The target was the bacterial RNA polymerase sigma-24 subunit, ECF subfamily, possibly a single domain of it.

Target sequence: MTTLVVDGEQDGRYRAAAAEYGAAIERLARAYEADPDWRRDLVQEIHLALWRSFAGWEGRCSVRTWVYRVAHNAATSHVIRQRRTNAHVLVSVEELEAAPDSVNAEEAAGQRAALDRLLGLVQQLKPLDRQVILGYLEGLDAASIGEITGLAPGNVATKIHRIKNLLSRQFHQGVRHGE

Starting minibinder sequence: MTKEEIKEIIKKNEKNDNFKSEDFWVDFLKKEHGFDDDEAEEGAFKLRLIYWVYEDLLGKDDEYIDLFADYVLALVD

Modelled complex:
């Protein structure tokens, strides 16, 4: 019955998603990959994965939720491959919260360095924590982020708060003036 | 561009949520400071993150506007 419309709907859904979410995909890729050339490759991988995913898409969630799930999944796979070759360590928000304040008490060189550490911290987060912050920064509500991540909305809201407090702690310790 | 000029931009835009916008920051960095596309996109991401850290505080105390302006200035200098 519906077998003959698969290609048209796949291409149409991909083109619409790419037009609407292309910039968001590039912002997401920056949070997963610091190297400009490997980031360009990651963006291409995400677009290919997205196009392929619409071939079997059943519409059980919004297109936005689907785009973010596919993008984060592809980007996580990219990070895992990089970790095997580079031995980088990812951290959860809970692990950073448990760290002594002295982890962030090292002398900060200034505001420029604090900004670099802030971006670097996001790039070191484990995939679930990173997905939550990126969804929030893109303006998604807790219910939408929960749909993408599998977390309950209350847990999303709590995690956003914890991440914000963690970043605030890192950020304030990077600035040497009375607060 | 001076710190005071940056503070005036922050005061004028905090109520309009422009600081959440990538387009706002990319445009600012390219127009005012000659950043290329990649530099502007990275700077915009960093500034959106730091804005998120301070967003609830910027309207409550001029000290936070001053701090946020320091980060903007540090990025563009």
């Amino acid at each position: 019955m519906t077998t003959l419309v698969v290609d048209g709907e796949q291409d149409g859904r991909y083109r619409a998603a790419a037009a609407e979410y292309g910039a968001a995909i590039e912002r997401l890729a920056r949070a997963y990959e610091a190297d400009p050339d490997w980031r360009r490759d990651l963006v291409q991988e995400i677009h290919l994965a997205l196009w392929r995913s619409f071939a079997g898409w059943e519409g059980r969630c919004s297109v936005r939720t689907w785009v973010y799930r596919v993008a984060h999944n592809a980007a996580t796979s990219h990070v895992i491959r990089q970790r095997r070759t580079n031995a980088h360590v990812l951290v959860s928000v809970e692990e950073l919260e448990a760290a002594p304040d002295s982890v962030n008490a090292e002398e900060a060189a200034g505001q420029r360095a604090a900004l670099d550490r802030l971006l670097g911290l996001v790039q070191q987060l484990k995939p679930l924590d990173r997905q939550v912050i990126l969804g929030y920064l893109e303006g998604l509500d807790a219910a939408s982020i929960g749909e993408i991540t599998g977390l309950a909305p209350g847990n999303v809201a709590t995690k956003i708060h914890r991440i914000k407090n963690l970043l605030s702690r890192q950020f304030h310790q990077g600035v040497r003036h009375g607060e | 561009m001076t710190k005071e000029e940056i503070k005036e931009i922050i005061k004028k835009n905090e109520k309009n949520d422009n600081f959440k916008s990538e387009d706002f920051w990319v445009d600012f960095l390219k127009k005012e400071h000659g950043f290329d596309d990649d530099e502007a996109e990275e700077g915009a991401f960093k500034l959106r993150l730091i804005y998120w850290v301070y967003e609830d505080l910027l309207g409550k105390d001029d000290e936070y506007i001053d701090l946020f302006a320091d980060y903007v200035l540090a990025l563009v200098d």

Every structure and outcome here was computed, and no binding was measured in an experiment.

The first variant, E41K/E42T, ranked higher than the starting design. Both positions lie in the binder's third helix, where the glutamates had formed salt bridges with target R30, although E41 also sat near the like charge of target E26. The new K41 paired with that glutamate, while T42 hydrogen-bonded to target R30 and gave up the old packing against it and target L119. Turning a repulsion into an attraction may have helped, but the mutations were not tested separately. This variant became the working design.

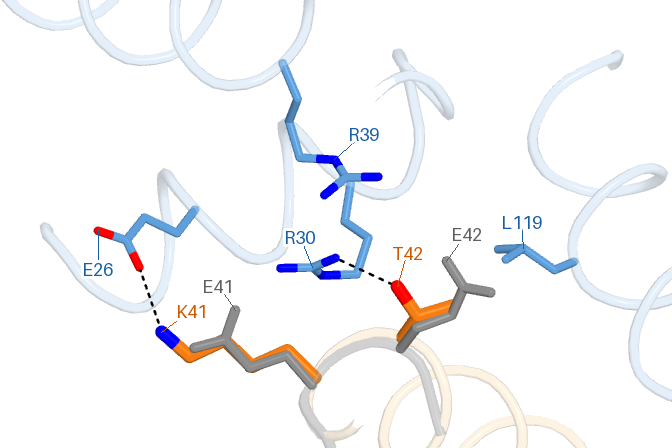
E41K/E42T near target E26, R30, R39 and L119, with old side chains in gray, new ones in orange and target residues in blue. The close-ups each come from a single predicted structure, whose polar contacts are dashed; the discussion ignores those that don't recur across predictions.

With E22K, in the binder's second helix, predicted binding was weaker. E22 had packed against target R27 and formed a salt bridge with it. The lysine reached the backbone of target E138 with a hydrogen bond but put a positive charge beside the arginine, and binder R48 lost its salt bridge to target E138. The poorer charge pairing probably outweighed some added hydrophobic packing along the third helix. The mutation was dropped.

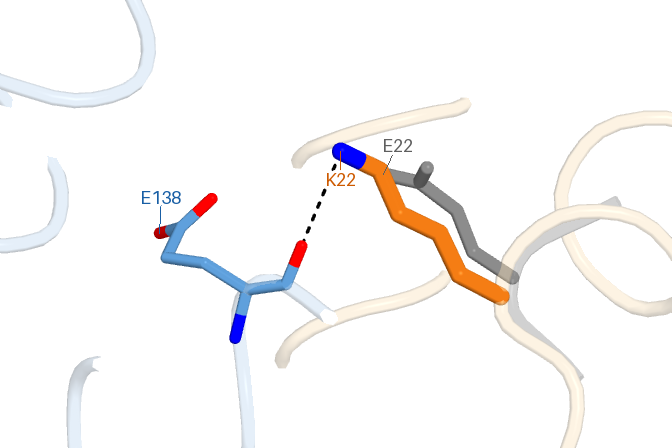
E22K beside target E138, with the old binder overlaid on the new pose.

Computed binding went down sharply for E22Q/K41E/T42D/E55P. Binder Q22 only grazed target R27, and E41 gave up the salt bridge to target E26, although D42 formed one with target R30. Farther along the third helix, E55 had hydrogen-bonded to target Y136 and paired with target K164, and proline kept neither contact. Proline also lacks the backbone NH that a helix uses, so it may have disturbed this stretch, where binder W52 lost a backbone hydrogen bond to target K164. The loss could not be assigned to one mutation, and none was kept.

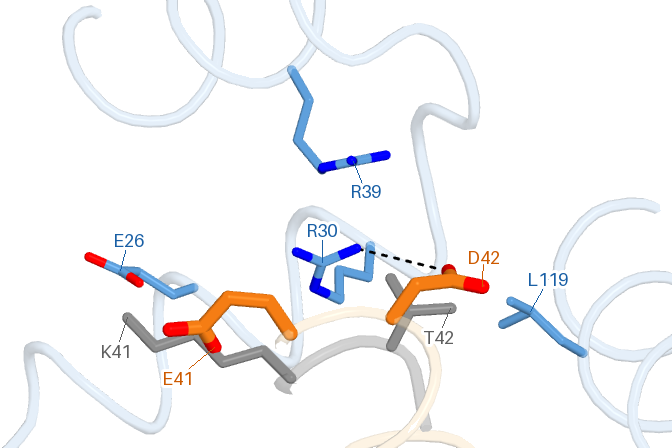
K41E/T42D with target E26, R30, R39 and L119.

L57H/Y64Q left the ranking essentially unchanged. Binder L57, in the third helix, had packed against target H172, and histidine made no lasting contact there. In the fourth helix, glutamine replaced a tyrosine with no regular target partner and hydrogen-bonded to that same H172. One contact may simply have compensated for the other. The working design stayed as it was.

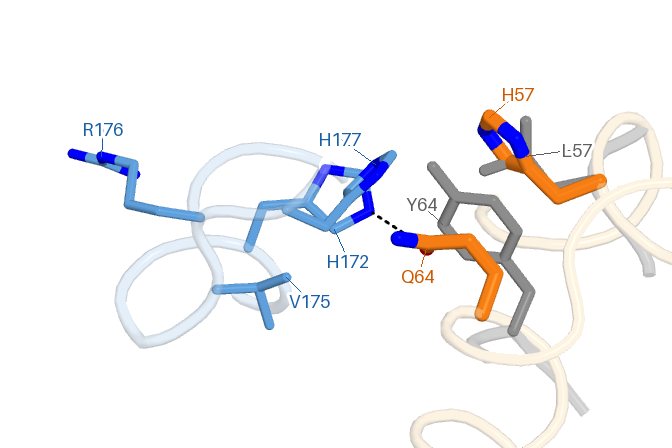
L57H/Y64Q near target H172, V175, R176 and H177.

The single mutation I50M made predicted binding stronger. From the third helix, methionine packed against the same hydrophobic target residues as isoleucine had: L115, L118 and F171. Nearby, binder V53 gained a backbone hydrogen bond to target H172 while losing contact with target S168, and binder Y71 picked up target A114. The flexible, unbranched methionine may have let the helices settle more comfortably against this surface. It was carried forward.

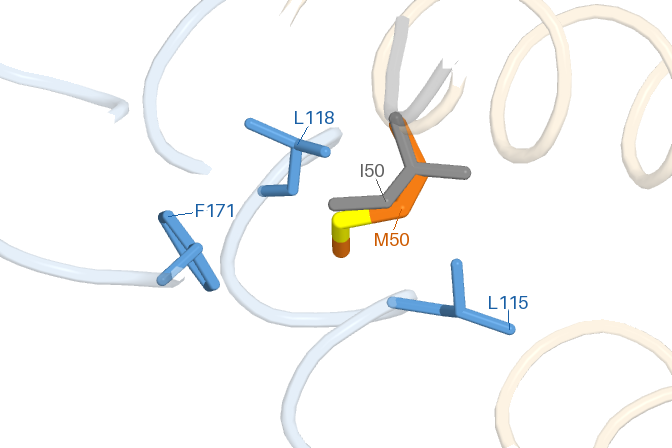
I50M against target L115, L118 and F171.

K46Y/A74F ranked lower than the working design. In the third helix, tyrosine kept the lysine's packing on target L115 and L119 but could not replace its salt bridge to target D116. In the fourth, F74 touched target Q111 and R112, as alanine had. The binder shifted on the target: its T42 moved to target R27 and its D38 to target A23, while the salt bridges from binder E22 to target R27 and from binder D38 to target R30 broke. The new packing apparently did not repay those losses in this background, and the variant was set aside.

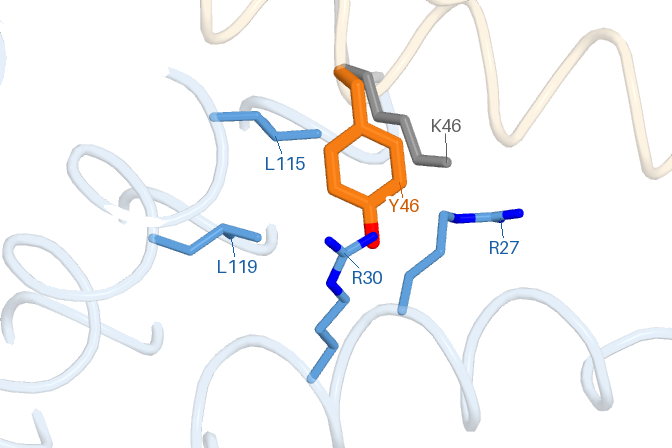
K46Y among target R27, R30, L115 and L119, with the old binder overlaid on the new pose.

Predicted binding was much weaker with L57H/A74R. Binder H57 only brushed target H172, where leucine had packed. Binder R74 kept contact with target Q111 and made a backbone hydrogen bond with target R112, but brought a positive charge to a site next to that arginine. The contacts of binder V53 and Y71 gained with I50M also disappeared. Since L57H had been tolerated alongside Y64Q, R74 was the likelier cause, though it was not tested alone. Neither mutation was kept.

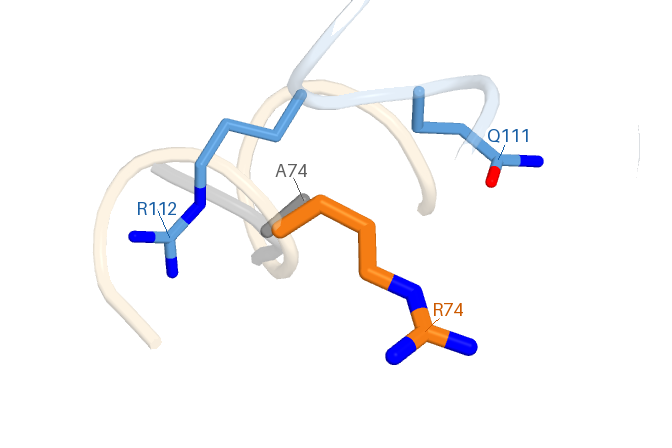
A74R beside target Q111 and R112.

For F45R/V53F/D56Q/A74N, computed binding fell steeply, and the complex could not be modelled with confidence. Only the old contacts could therefore be interpreted. Binder F45 had packed against target R30, A31, L119 and L134, a largely hydrophobic site with a positive edge that would be expected to suit arginine poorly. Binder V53 had fitted against target L167 and H172, where phenylalanine may have been too large. D56Q removed the charge that paired with target K164, and A74N put a polar group where alanine had met target Q111 and R112. The variant was discarded.

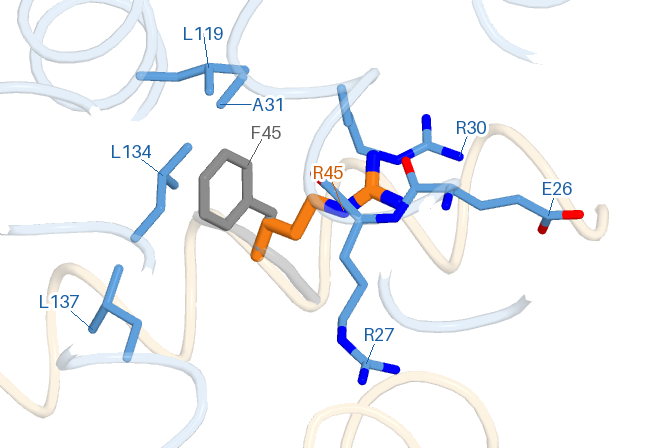
F45R near target R30, A31, L119 and L134, with the variant overlaid on the earlier design's pose.

K46Y/W52I/Y71F/A74F ranked higher. Binder W52, in the third helix, had packed against target I133, Y136, L137, I163, K164 and L167 and hydrogen-bonded to Y136 and K164, whereas isoleucine touched only target K164. Binder F71 retained target Q111 and L115 but lost A114. Binder Y46 traded the salt bridge to target D116 for packing on target R30, and binder F74 extended to target A108. The pose shifted much as it had with K46Y/A74F, again bringing binder T42 to target R27 and breaking the salt bridges of binder E22 and D38.

Because K46Y/A74F alone had ranked lower, adding W52I/Y71F made the difference in that background. Lost tryptophan contacts do not explain a gain, but the smaller side chains may have accommodated the shifted pose better. All four mutations entered the working design.

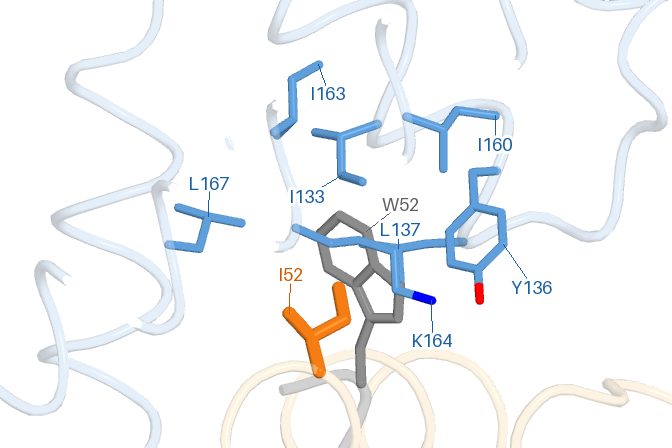
W52I with target I133, Y136, L137, I163, K164 and L167.

T42Y/R48K/F71Y/F74W sent computed binding far down. Binder Y42 hydrogen-bonded to target R30 instead of R27. Binder R48, in the third helix, had hydrogen-bonded to the backbone of both target Y136 and L137, while lysine reached only L137, consistent with the greater span of arginine's guanidinium group. Binder Y71 kept the phenylalanine's partners, and W74 lost target A108 despite its larger ring. Several modest losses may have added up. The working design was retained.

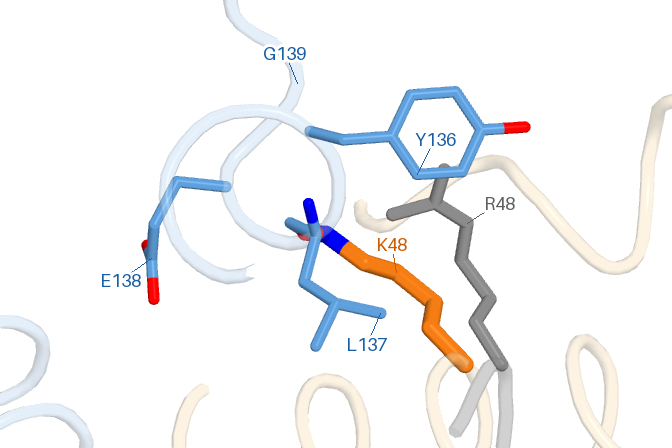
R48K beside target Y136, L137, E138 and G139.

Predicted binding hardly moved with L57F/K60E. Phenylalanine packed on target H172 just as leucine had, and binder position 60 had no persistent target contact with either charge. Binder M50 added packing on target A114 and binder Y64 on target H172, without an evident benefit. This end of the third helix seemed tolerant of change, but the mutations were not adopted.

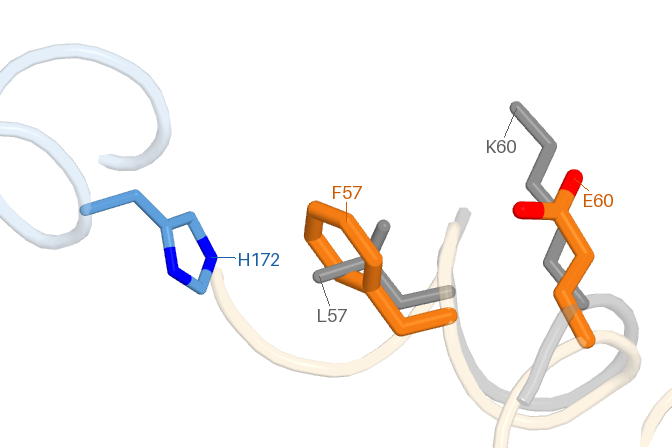
L57F/K60E with target H172.

The variant I52Y/E55L/L57Q/F71M ranked far lower. Binder Y52 added packing and a hydrogen bond with target Y136, and Q57 moved from target H172 to S168. However, binder L55 lost the salt bridge to target K164, and M71 scarcely reached target L115, where phenylalanine had packed against both it and Q111. Losing the charge pair and the aromatic packing plausibly cost more than the tyrosine supplied. None of these mutations was carried forward.

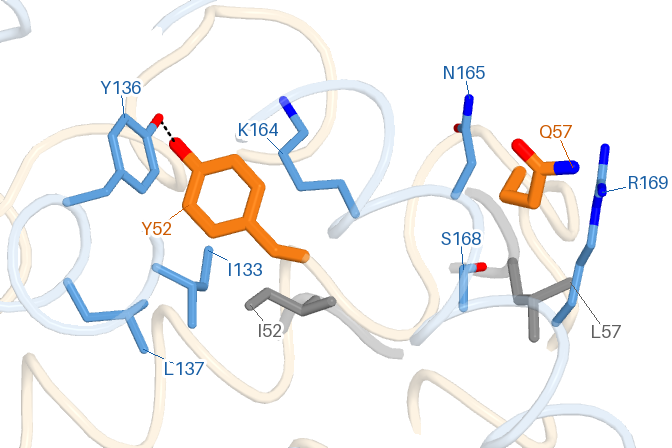
I52Y/L57Q near target Y136, K164 and S168.

N18A/D77N ranked about level with the working design. Both positions lie in binder loops, and neither held a contact with the target before or after, which fits the neutral result. Binder M50 again picked up target A114 to no clear effect. The working design was left alone.

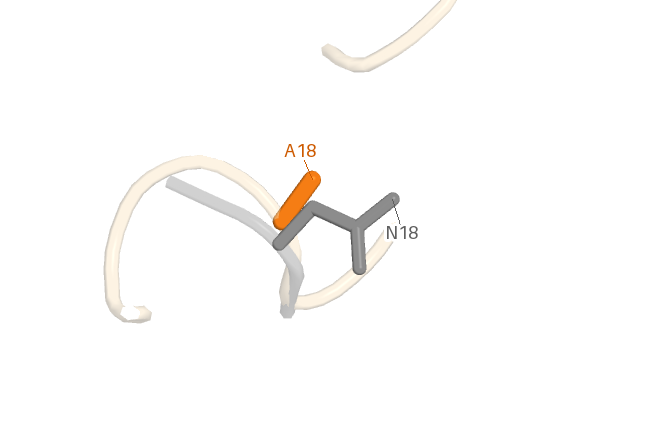
N18A, with no target residue near enough to be shown.

With D38E/K41W/Y64I/L67H, predicted binding was far weaker and no reliable binding pose emerged. Binder D38 had packed on target A23, while binder K41, Y64 and L67 had only skimmed target R27, H172 and Q111, respectively. Such light contacts do not account for so large a drop. The mutations may have disturbed the packing of the binder's own third and fourth helices, and they were dropped.

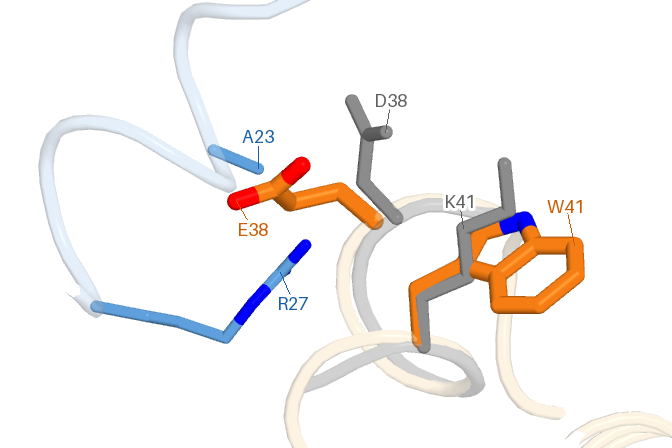
D38E/K41W near target A23 and R27, with the variant overlaid on the earlier design's pose.

Computed binding dropped heavily for R48H/I52L. Binder H48 packed on target Y136 and L137 but made neither of the arginine's hydrogen bonds to their backbone. Binder L52 reached target I133 and L137 in addition to K164. As with R48K, a large loss accompanied poorer backbone bonding, which suggested that the arginine mattered, although neither replacement was isolated. The variant was not kept.

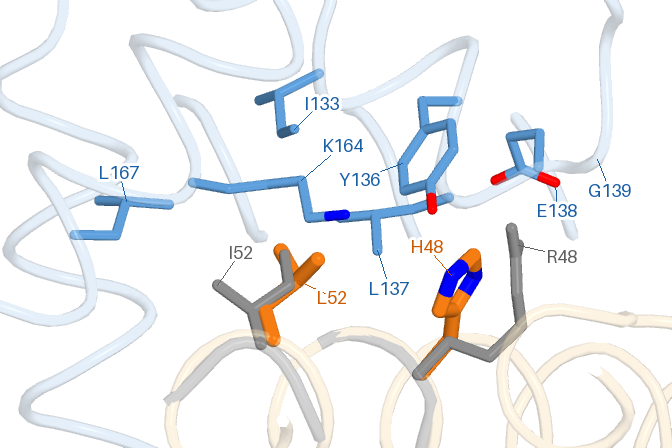
R48H/I52L with target I133, Y136, L137 and K164.

E55R/L67R also ranked much lower. Binder R55 lost the glutamate's salt bridge to target K164 and found no stable partner, while R67, in the fourth helix, hydrogen-bonded to the backbone of target F171, where leucine had only grazed target Q111. The binder shifted, restoring its E22 salt bridge to target R27 but losing its T42 hydrogen bond there. Reversing the charge opposite target K164 was a plausible cause, and the working design stood.

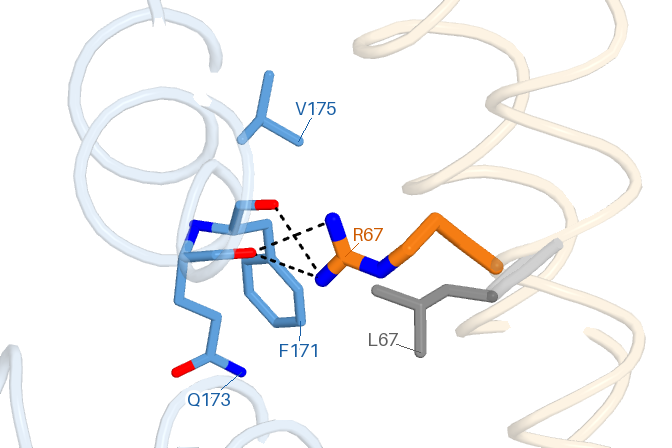
L67R near target F171, Q173 and V175.

The best design overall carried E41K/E42T/K46Y/I50M/W52I/Y71F/A74F. It ranked far above the starting design, and its interface was predicted with confidence.

Final sequence: MTKEEIKEIIKKNEKNDNFKSEDFWVDFLKKEHGFDDDEAKTGAFYLRLMYIVYEDLLGKDDEYIDLFADFVLFLVD

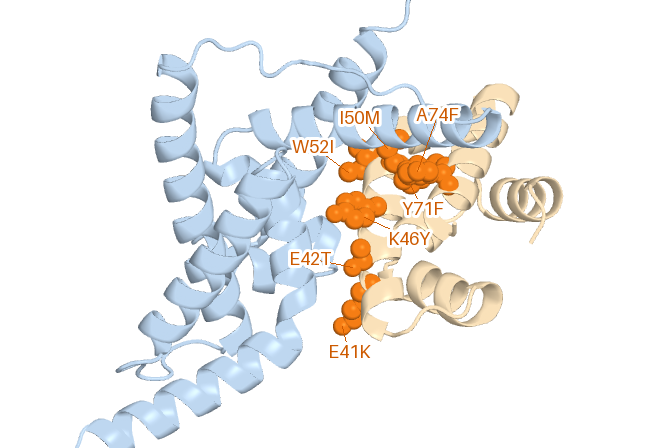
The final complex, with the target in pale blue, the binder in pale orange and side chains that differ from the start as orange spheres.

The predictions favored a binder whose third helix laid hydrophobic side chains, F45, Y46, L49, M50 and V53, across target L115, L118, L119, L134, L137 and F171. Methionine at binder position 50 was the only gain isolated to a single mutation. From the fourth helix, F71 and F74 covered target A108, Q111, R112 and L115. Binder Y46 and F74 were favored only in combination with I52 and F71, and larger residues that made more contacts at position 52 did not ensure a higher rank.

Around that core, the predictions favored arginine at binder position 48 for the backbone of target Y136 and L137, glutamate at 55 for target K164, and threonine at 42 beside target R27. Every variant that replaced R48 or E55 ranked far lower, though each carried other mutations too. Also disfavored were variants that placed positive charge near the target's own basic residues, at binder positions 22, 45, 55 or 74. Binder positions 18, 57, 60 and 77 tolerated some substitutions with little predicted gain or loss.